# Substitutions in a nanobody against a Hyphomonas GTP-binding protein

Target, a GTP-binding protein from Hyphomonas (possibly one domain of it): MTQLPHGLVGDFPDAIDRILELESEAEDFVRLAEAYEAVTAELQDIECGIEPACRAYMAQLRRQRDALRQTLFARLNA

Starting nanobody, numbered sequentially along the chain: QVQLQESGGGLVQAGGSLRLSCTTSGRTSSIIQVSWFRQAPGEEREFVGAIMVVVDITYYADSVKGRFTISRDNAKNTFYLQMNSLKTEDTAVYYCAALRVRGPGSGEPSLYWGQGTQVTVSS

Here is the predicted structure of the unmutated complex.
């Protein structure tokens, strides 16, 4: 069975063919995509209410996600 | 499954240093970030810092920036928290946590925690 689409496909739907191509050819792209998926999933799962310490953790996760997204976008359009 | 075990905690005088270790086991290749947290009695768990394994970038909370450093030893599946210039307010149980890739529809949590190690800074 082929691999299921990653959350990356949902965020870059016009680039499915390019994603599949890079996943087969570039291990560094696979590692970046895995990191993006994991950070995105943690942000979806985490619940912080008003706690400042937990909100600091969320803020750094968002910065990481944004940086990963920009890097992935550049790879998909190269 | 990923398991984490902290070690290296103890009693130290203010101004001193300690190095904590977080040894990972299990499916360690799925780990994409290791973070350190701490919790003092009666307080919320506080983010200390993190290392993004894929790109080897570190992040620190403002309260520890410049005093704490996170590093790793891939051969030992171990992450370190080097704590310098310790203050009494650094007294806490320190936890490491690993953020990992999980399979689609697995239902497993993305974040796994260690058991914690006590750090006590005396004046």

All structures and effects on binding were computed predictions, not measurements.

## 1. R to K at position 100

The binder's R100, in CDR3, only grazed target A38. Substituting lysine left predicted binding essentially unchanged. K100 also grazed A38, and binder S110 gained a hydrogen bond to target E42. Either long, positive side chain apparently served, and the starting design remained the running best.

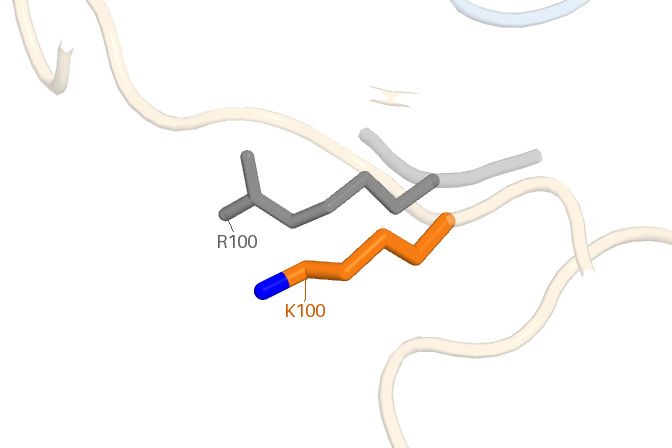
R to K at position 100, with the old side chain gray and the new one orange; target residues, blue in close-ups, are too distant to appear. The close-ups each come from a single predicted structure, whose polar contacts are dashed; the description keeps to bonds found in a majority of the models.

## 2. P to M at position 104

P104, also in CDR3, had no consistent contact with the target. Predicted binding strength for the methionine variant seemed level with the running best. M104 found no partner either, which probably explained the tolerance.

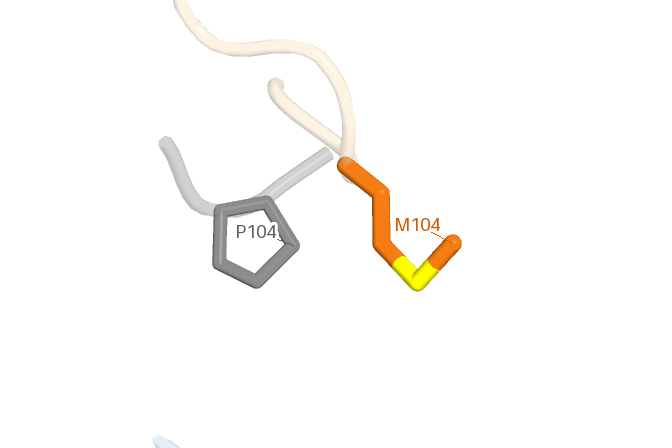
P to M at position 104, with the old binder overlaid on the new pose and no target residue near enough to draw.

## 3. L to I at position 99

L99 in CDR3 rested against target A38, V39 and E42. In the isoleucine variant, the modelled interaction was weakened, and the binder could not be placed reliably. Isoleucine matches leucine in size but branches nearer the backbone, so shape may have mattered.

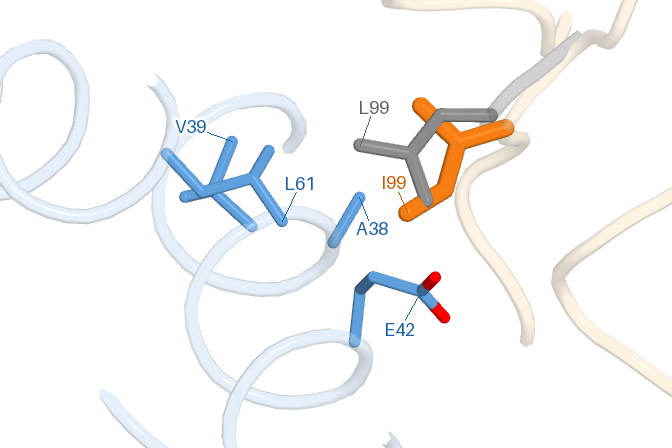
L to I at position 99, overlaid on the earlier pose beside target A38, V39, E42 and L61.

## 4. L to M at position 111

L111 in CDR3 lay against target Y57. Methionine left computed binding about the same. M111 kept that contact, and binder S110 gained a hydrogen bond to target E42. A flexible nonpolar chain could plausibly cover the ring as leucine did.

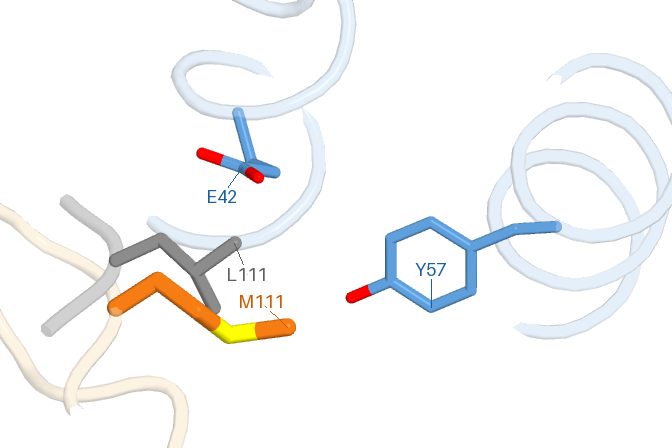
L to M at position 111, with target E42 and Y57.

## 5. L to K at position 99

Lysine replaced the binder leucine that contacted target A38, V39 and E42. Predicted binding strength seemed lower than for the running best. No dependable pose emerged, but a charged amine may have been costly to bury in this partly nonpolar patch.

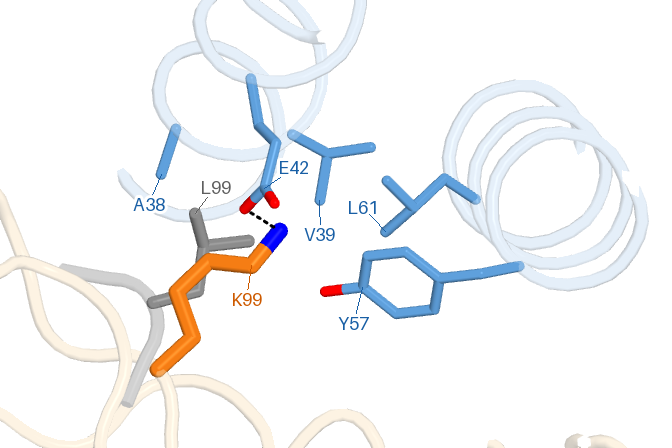
L to K at position 99, with target A38, V39, E42, Y57 and L61.

## 6. A to L at position 50

A50 in CDR2 just brushed target Q60. In the leucine variant, the computed interaction was weakened. Its placement was uncertain, though the larger side chain may have lacked room.

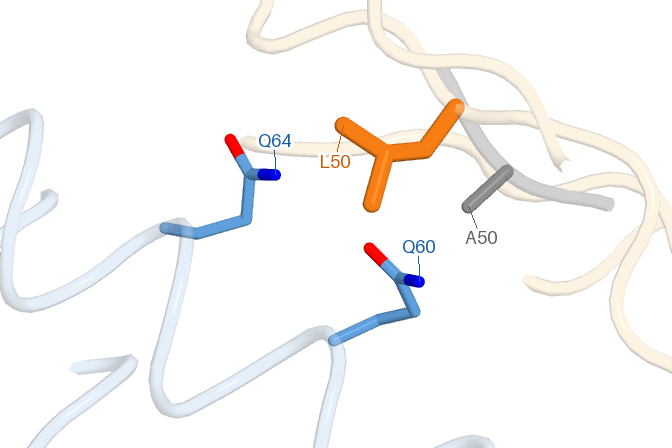
A to L at position 50, with target Q60 and Q64.

## 7. Y to H at position 59

Y59 in CDR2 leaned on target Q64. Histidine weakened predicted binding, and no trustworthy contacts could be read. Its smaller, more polar ring perhaps covered the helix less well.

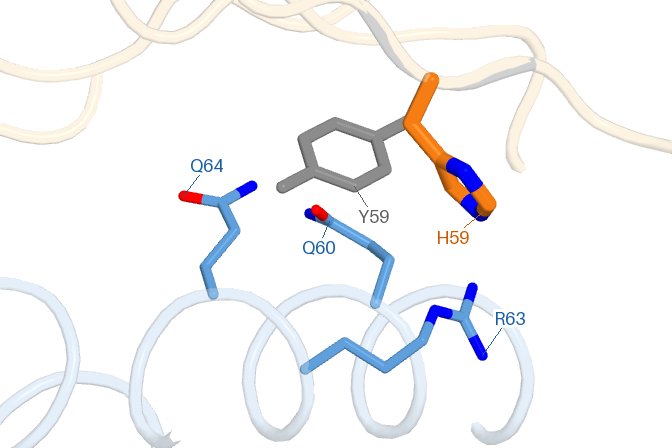
Y to H at position 59, overlaid on the earlier pose beside target Q60, R63 and Q64.

## 8. L to V at position 99

Valine took the place of binder L99, which met target A38, V39 and E42. Modelled binding strength seemed lower than for the running best, still the starting design. The pose was unreliable, but valine shares isoleucine's early branching and may also have been too short.

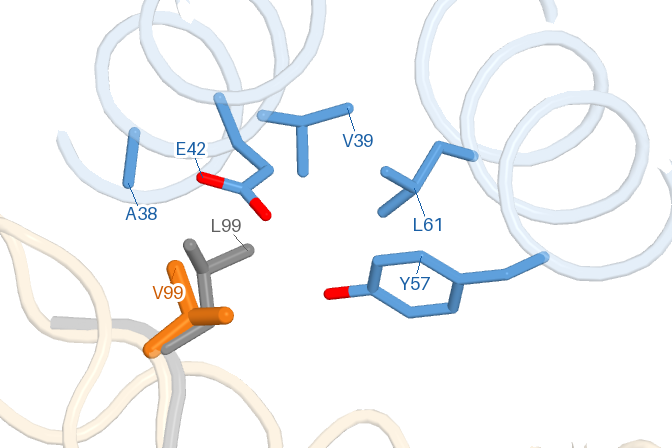
L to V at position 99, overlaid on the earlier pose beside target A38, V39 and E42.

## 9. M to N at position 52

M52 in CDR2 sat against target Q64 and L68. In the asparagine variant, the predicted interaction was strengthened, making it the running best.

N52 gave up L68 but stayed against Q64 and hydrogen-bonded to it. Elsewhere, binder I31 gained a backbone hydrogen bond to target R31, binder Q33 a hydrogen bond to target Y57, and binder F47 a contact with target A56. Amides both donate and accept hydrogen bonds, so asparagine probably suited the glutamine, and its shorter chain may have let neighbouring residues settle closer.

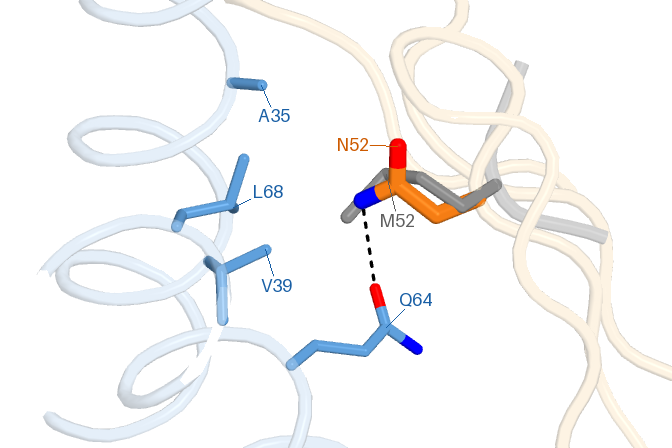
M to N at position 52, with target A35, V39, Q64 and L68.

## 10. I to K at position 31

I31 in CDR1 made a backbone hydrogen bond to target R31. Lysine greatly weakened predicted binding and left the pose unresolved. Backbone bonds need no particular side chain, so repulsion from the arginine or a disturbed loop might have been responsible.

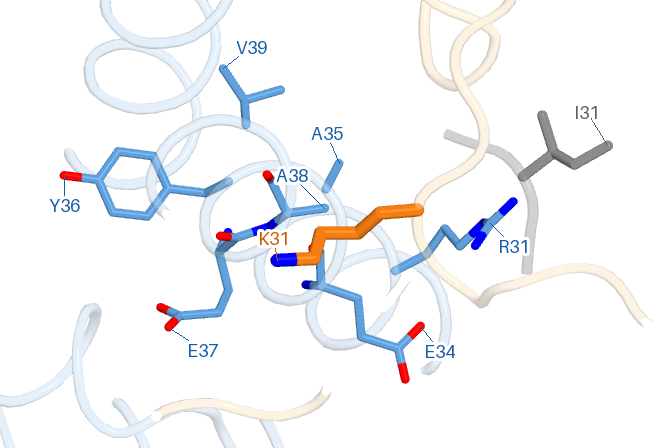
I to K at position 31, overlaid on the earlier pose beside target R31, E34, A35 and A38.

## 11. I to D at position 32

I32 in CDR1 covered target A35 and A38. Computed binding strength for the aspartate variant seemed far lower than for the running best. No reliable arrangement was found. Aspartate's short chain probably held its charge against the alanines while offering little nonpolar surface.

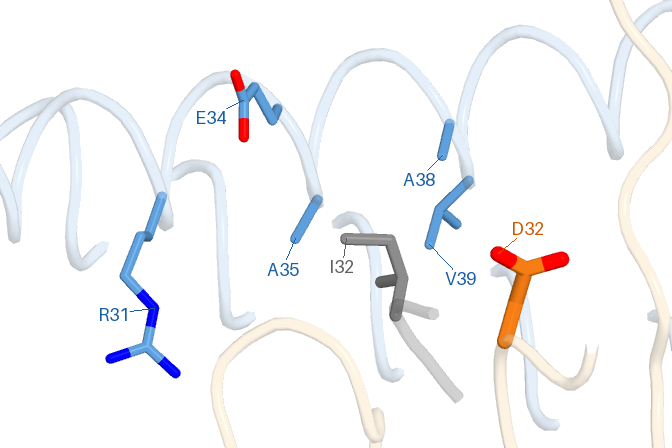
I to D at position 32, with target R31, E34, A35, A38 and V39.

## 12. V to L at position 55

V55 in CDR2 scarcely reached target L32 and L68. In the leucine variant, the modelled interaction was strengthened, and the substitution was carried forward with N52. L55 nestled against target A67, L68 and T71. The extra carbon likely turned a glancing contact into useful hydrophobic packing.

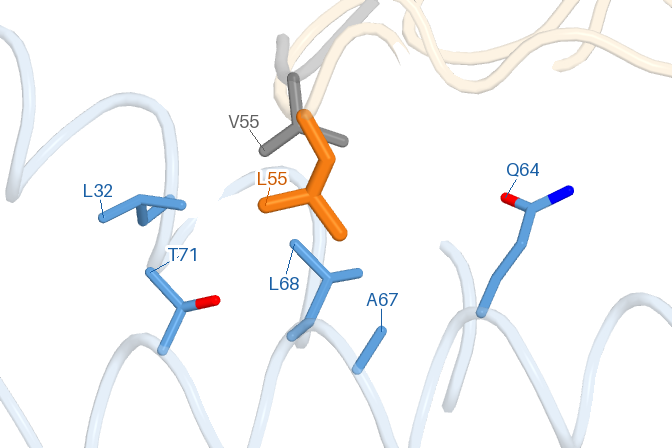
V to L at position 55, with target L32, Q64, A67, L68 and T71.

## 13. L to H at position 99

Binder L99 now contacted target V39 and E42. Histidine sharply weakened predicted binding. H99 kept E42 but traded V39 for target Y57, which it touched and hydrogen-bonded. Binder Q33 lost its own bond to Y57, and binder F47 lost target A56. The new bond apparently could not repay the disruption from fitting a polar ring here.

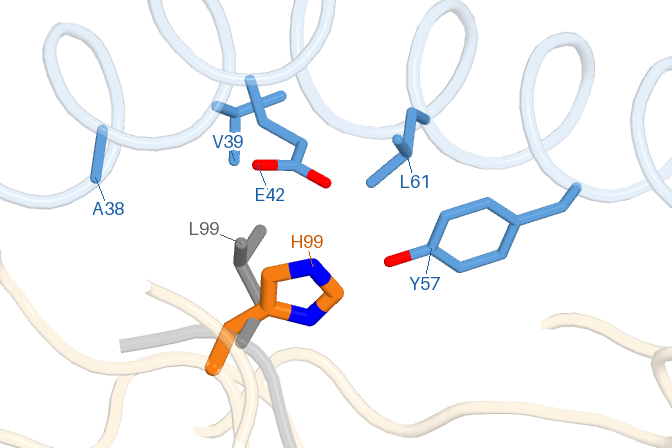
L to H at position 99, with target A38, V39, E42, Y57 and L61.

## 14. V to T at position 53

V53 in CDR2 only skimmed target R31. Predicted binding strength for the threonine variant seemed level with the running best, which was retained. The similarly shaped T53 remained peripheral, probably explaining the tie. Binder R45 gained a salt bridge to target E51 without evident benefit.

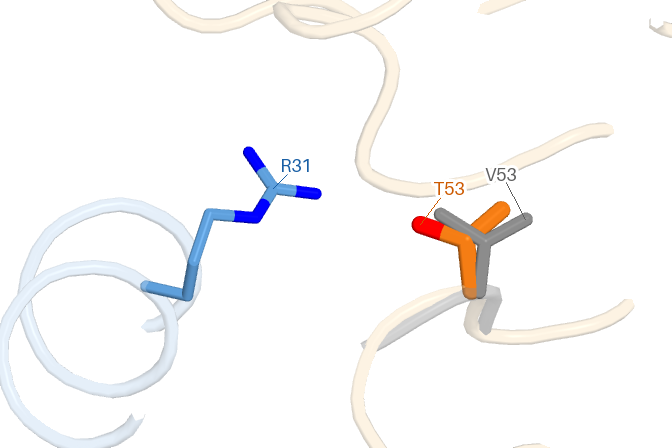
V to T at position 53, with target R31.

## 15. Q to S at position 33

Q33 in CDR1 hydrogen-bonded to target Y57, Q60 and Q64, and also pressed against Q64. In the serine variant, the computed interaction was strengthened, giving a new running best.

S33 kept only the bond to Q64, while binder S35 came to rest on target Y57. Hydrogen bonds alone did not explain this result. The smaller side chain may have relieved crowding and let the surfaces fit better.

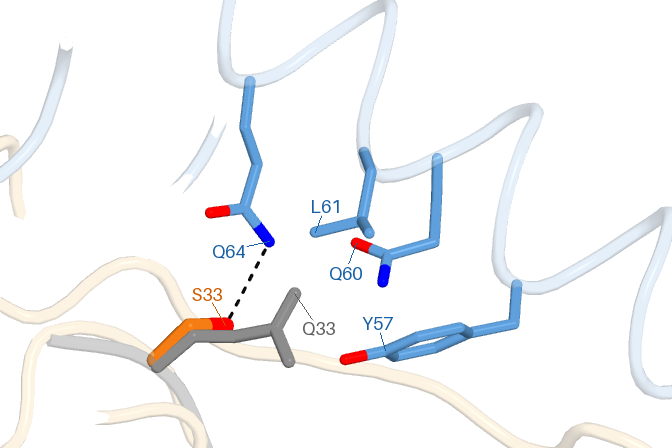
Q to S at position 33, with target Y57, Q60, L61 and Q64.

## 16. S to G at position 110

S110 in CDR3 hydrogen-bonded to target E42. Glycine left expected binding about the same and was not adopted. G110 merely brushed E42, while binder F47 gained contact with target Y57. Either the lost bond contributed little or the new packing offset it.

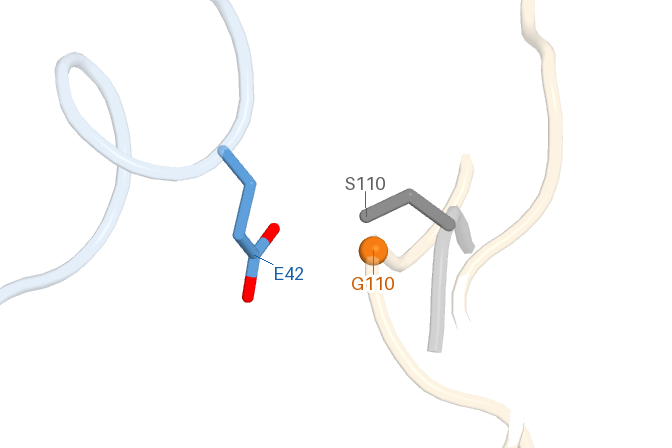
S to G at position 110, with target E42.

## 17. V to D at position 54

V54 in CDR2 lay against target R31, L32 and A35. Modelled binding strength for the aspartate variant seemed level with the running best, so valine stayed. D54 kept only R31, adding a salt bridge to it, and binder L99 lost target V39. Charge pairing plausibly balanced the lost packing.

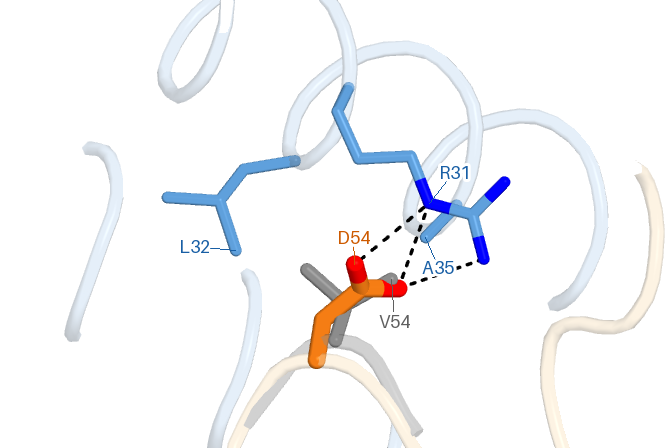
V to D at position 54, with target R31, L32 and A35.

## 18. I to E at position 32

Glutamate replaced binder I32, which covered target A35 and A38. The predicted interaction was preserved, and the running best stood.

E32 kept both alanine contacts and formed a salt bridge with target R31, but also lay against the like-charged target E34. Binder E44 met the like-charged target E51, and binder F47 gained target Y57. Binder S35 and L111 lost Y57, and binder R45 lost target A53. Being one carbon longer than aspartate, glutamate could probably cover the alanines while carrying its charge out to the arginine.

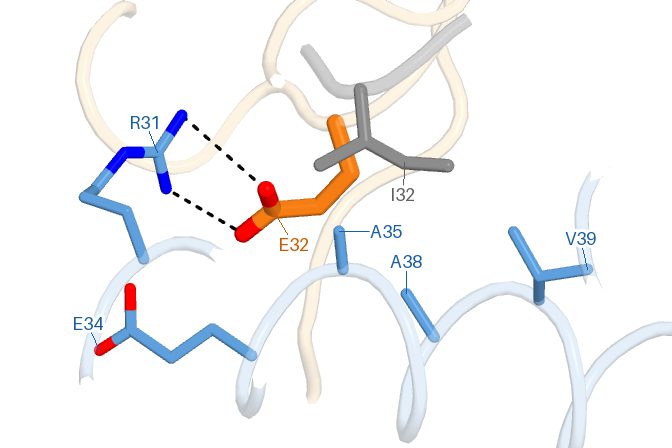
I to E at position 32, with target R31, E34, A35, A38 and V39.

## What this target wants from a binder

The best design combined M to N at position 52, V to L at position 55 and Q to S at position 33. Its predicted binding was far better than the start's, with a confidently modelled interface.

Final sequence: QVQLQESGGGLVQAGGSLRLSCTTSGRTSSIISVSWFRQAPGEEREFVGAINVVLDITYYADSVKGRFTISRDNAKNTFYLQMNSLKTEDTAVYYCAALRVRGPGSGEPSLYWGQGTQVTVSS

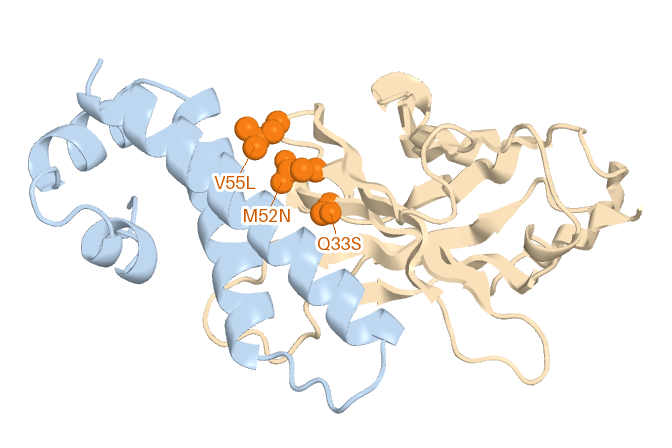
The final complex, with the target pale blue, the binder pale orange and side chains that differ from the start as orange spheres.

The predictions favored well-fitted nonpolar side chains along the target's helices. Leucine was preferred at binder position 99, against target V39 and E42, and at position 55, against target A67, L68 and T71. Binder I32 covered target A35 and A38, binder S35, F37 and L111 met target Y57, and binder Y59 spanned target Q60, R63 and Q64. Target Q64 was best served by compact hydrogen-bonding partners, S33 and N52. Binder R102 paired with target D45, although its importance went untested.

Binder positions 53, 100, 104, 110 and 111 tolerated the substitutions tried, and acids at 32 and 54 were accepted when they reached target R31. The predictions argued against early branching, lysine or histidine at 99, lysine at 31, aspartate at 32, leucine's bulk at 50 and histidine at 59. Overall, they appeared to reward side-chain length and shape more consistently than added hydrogen bonds or salt bridges.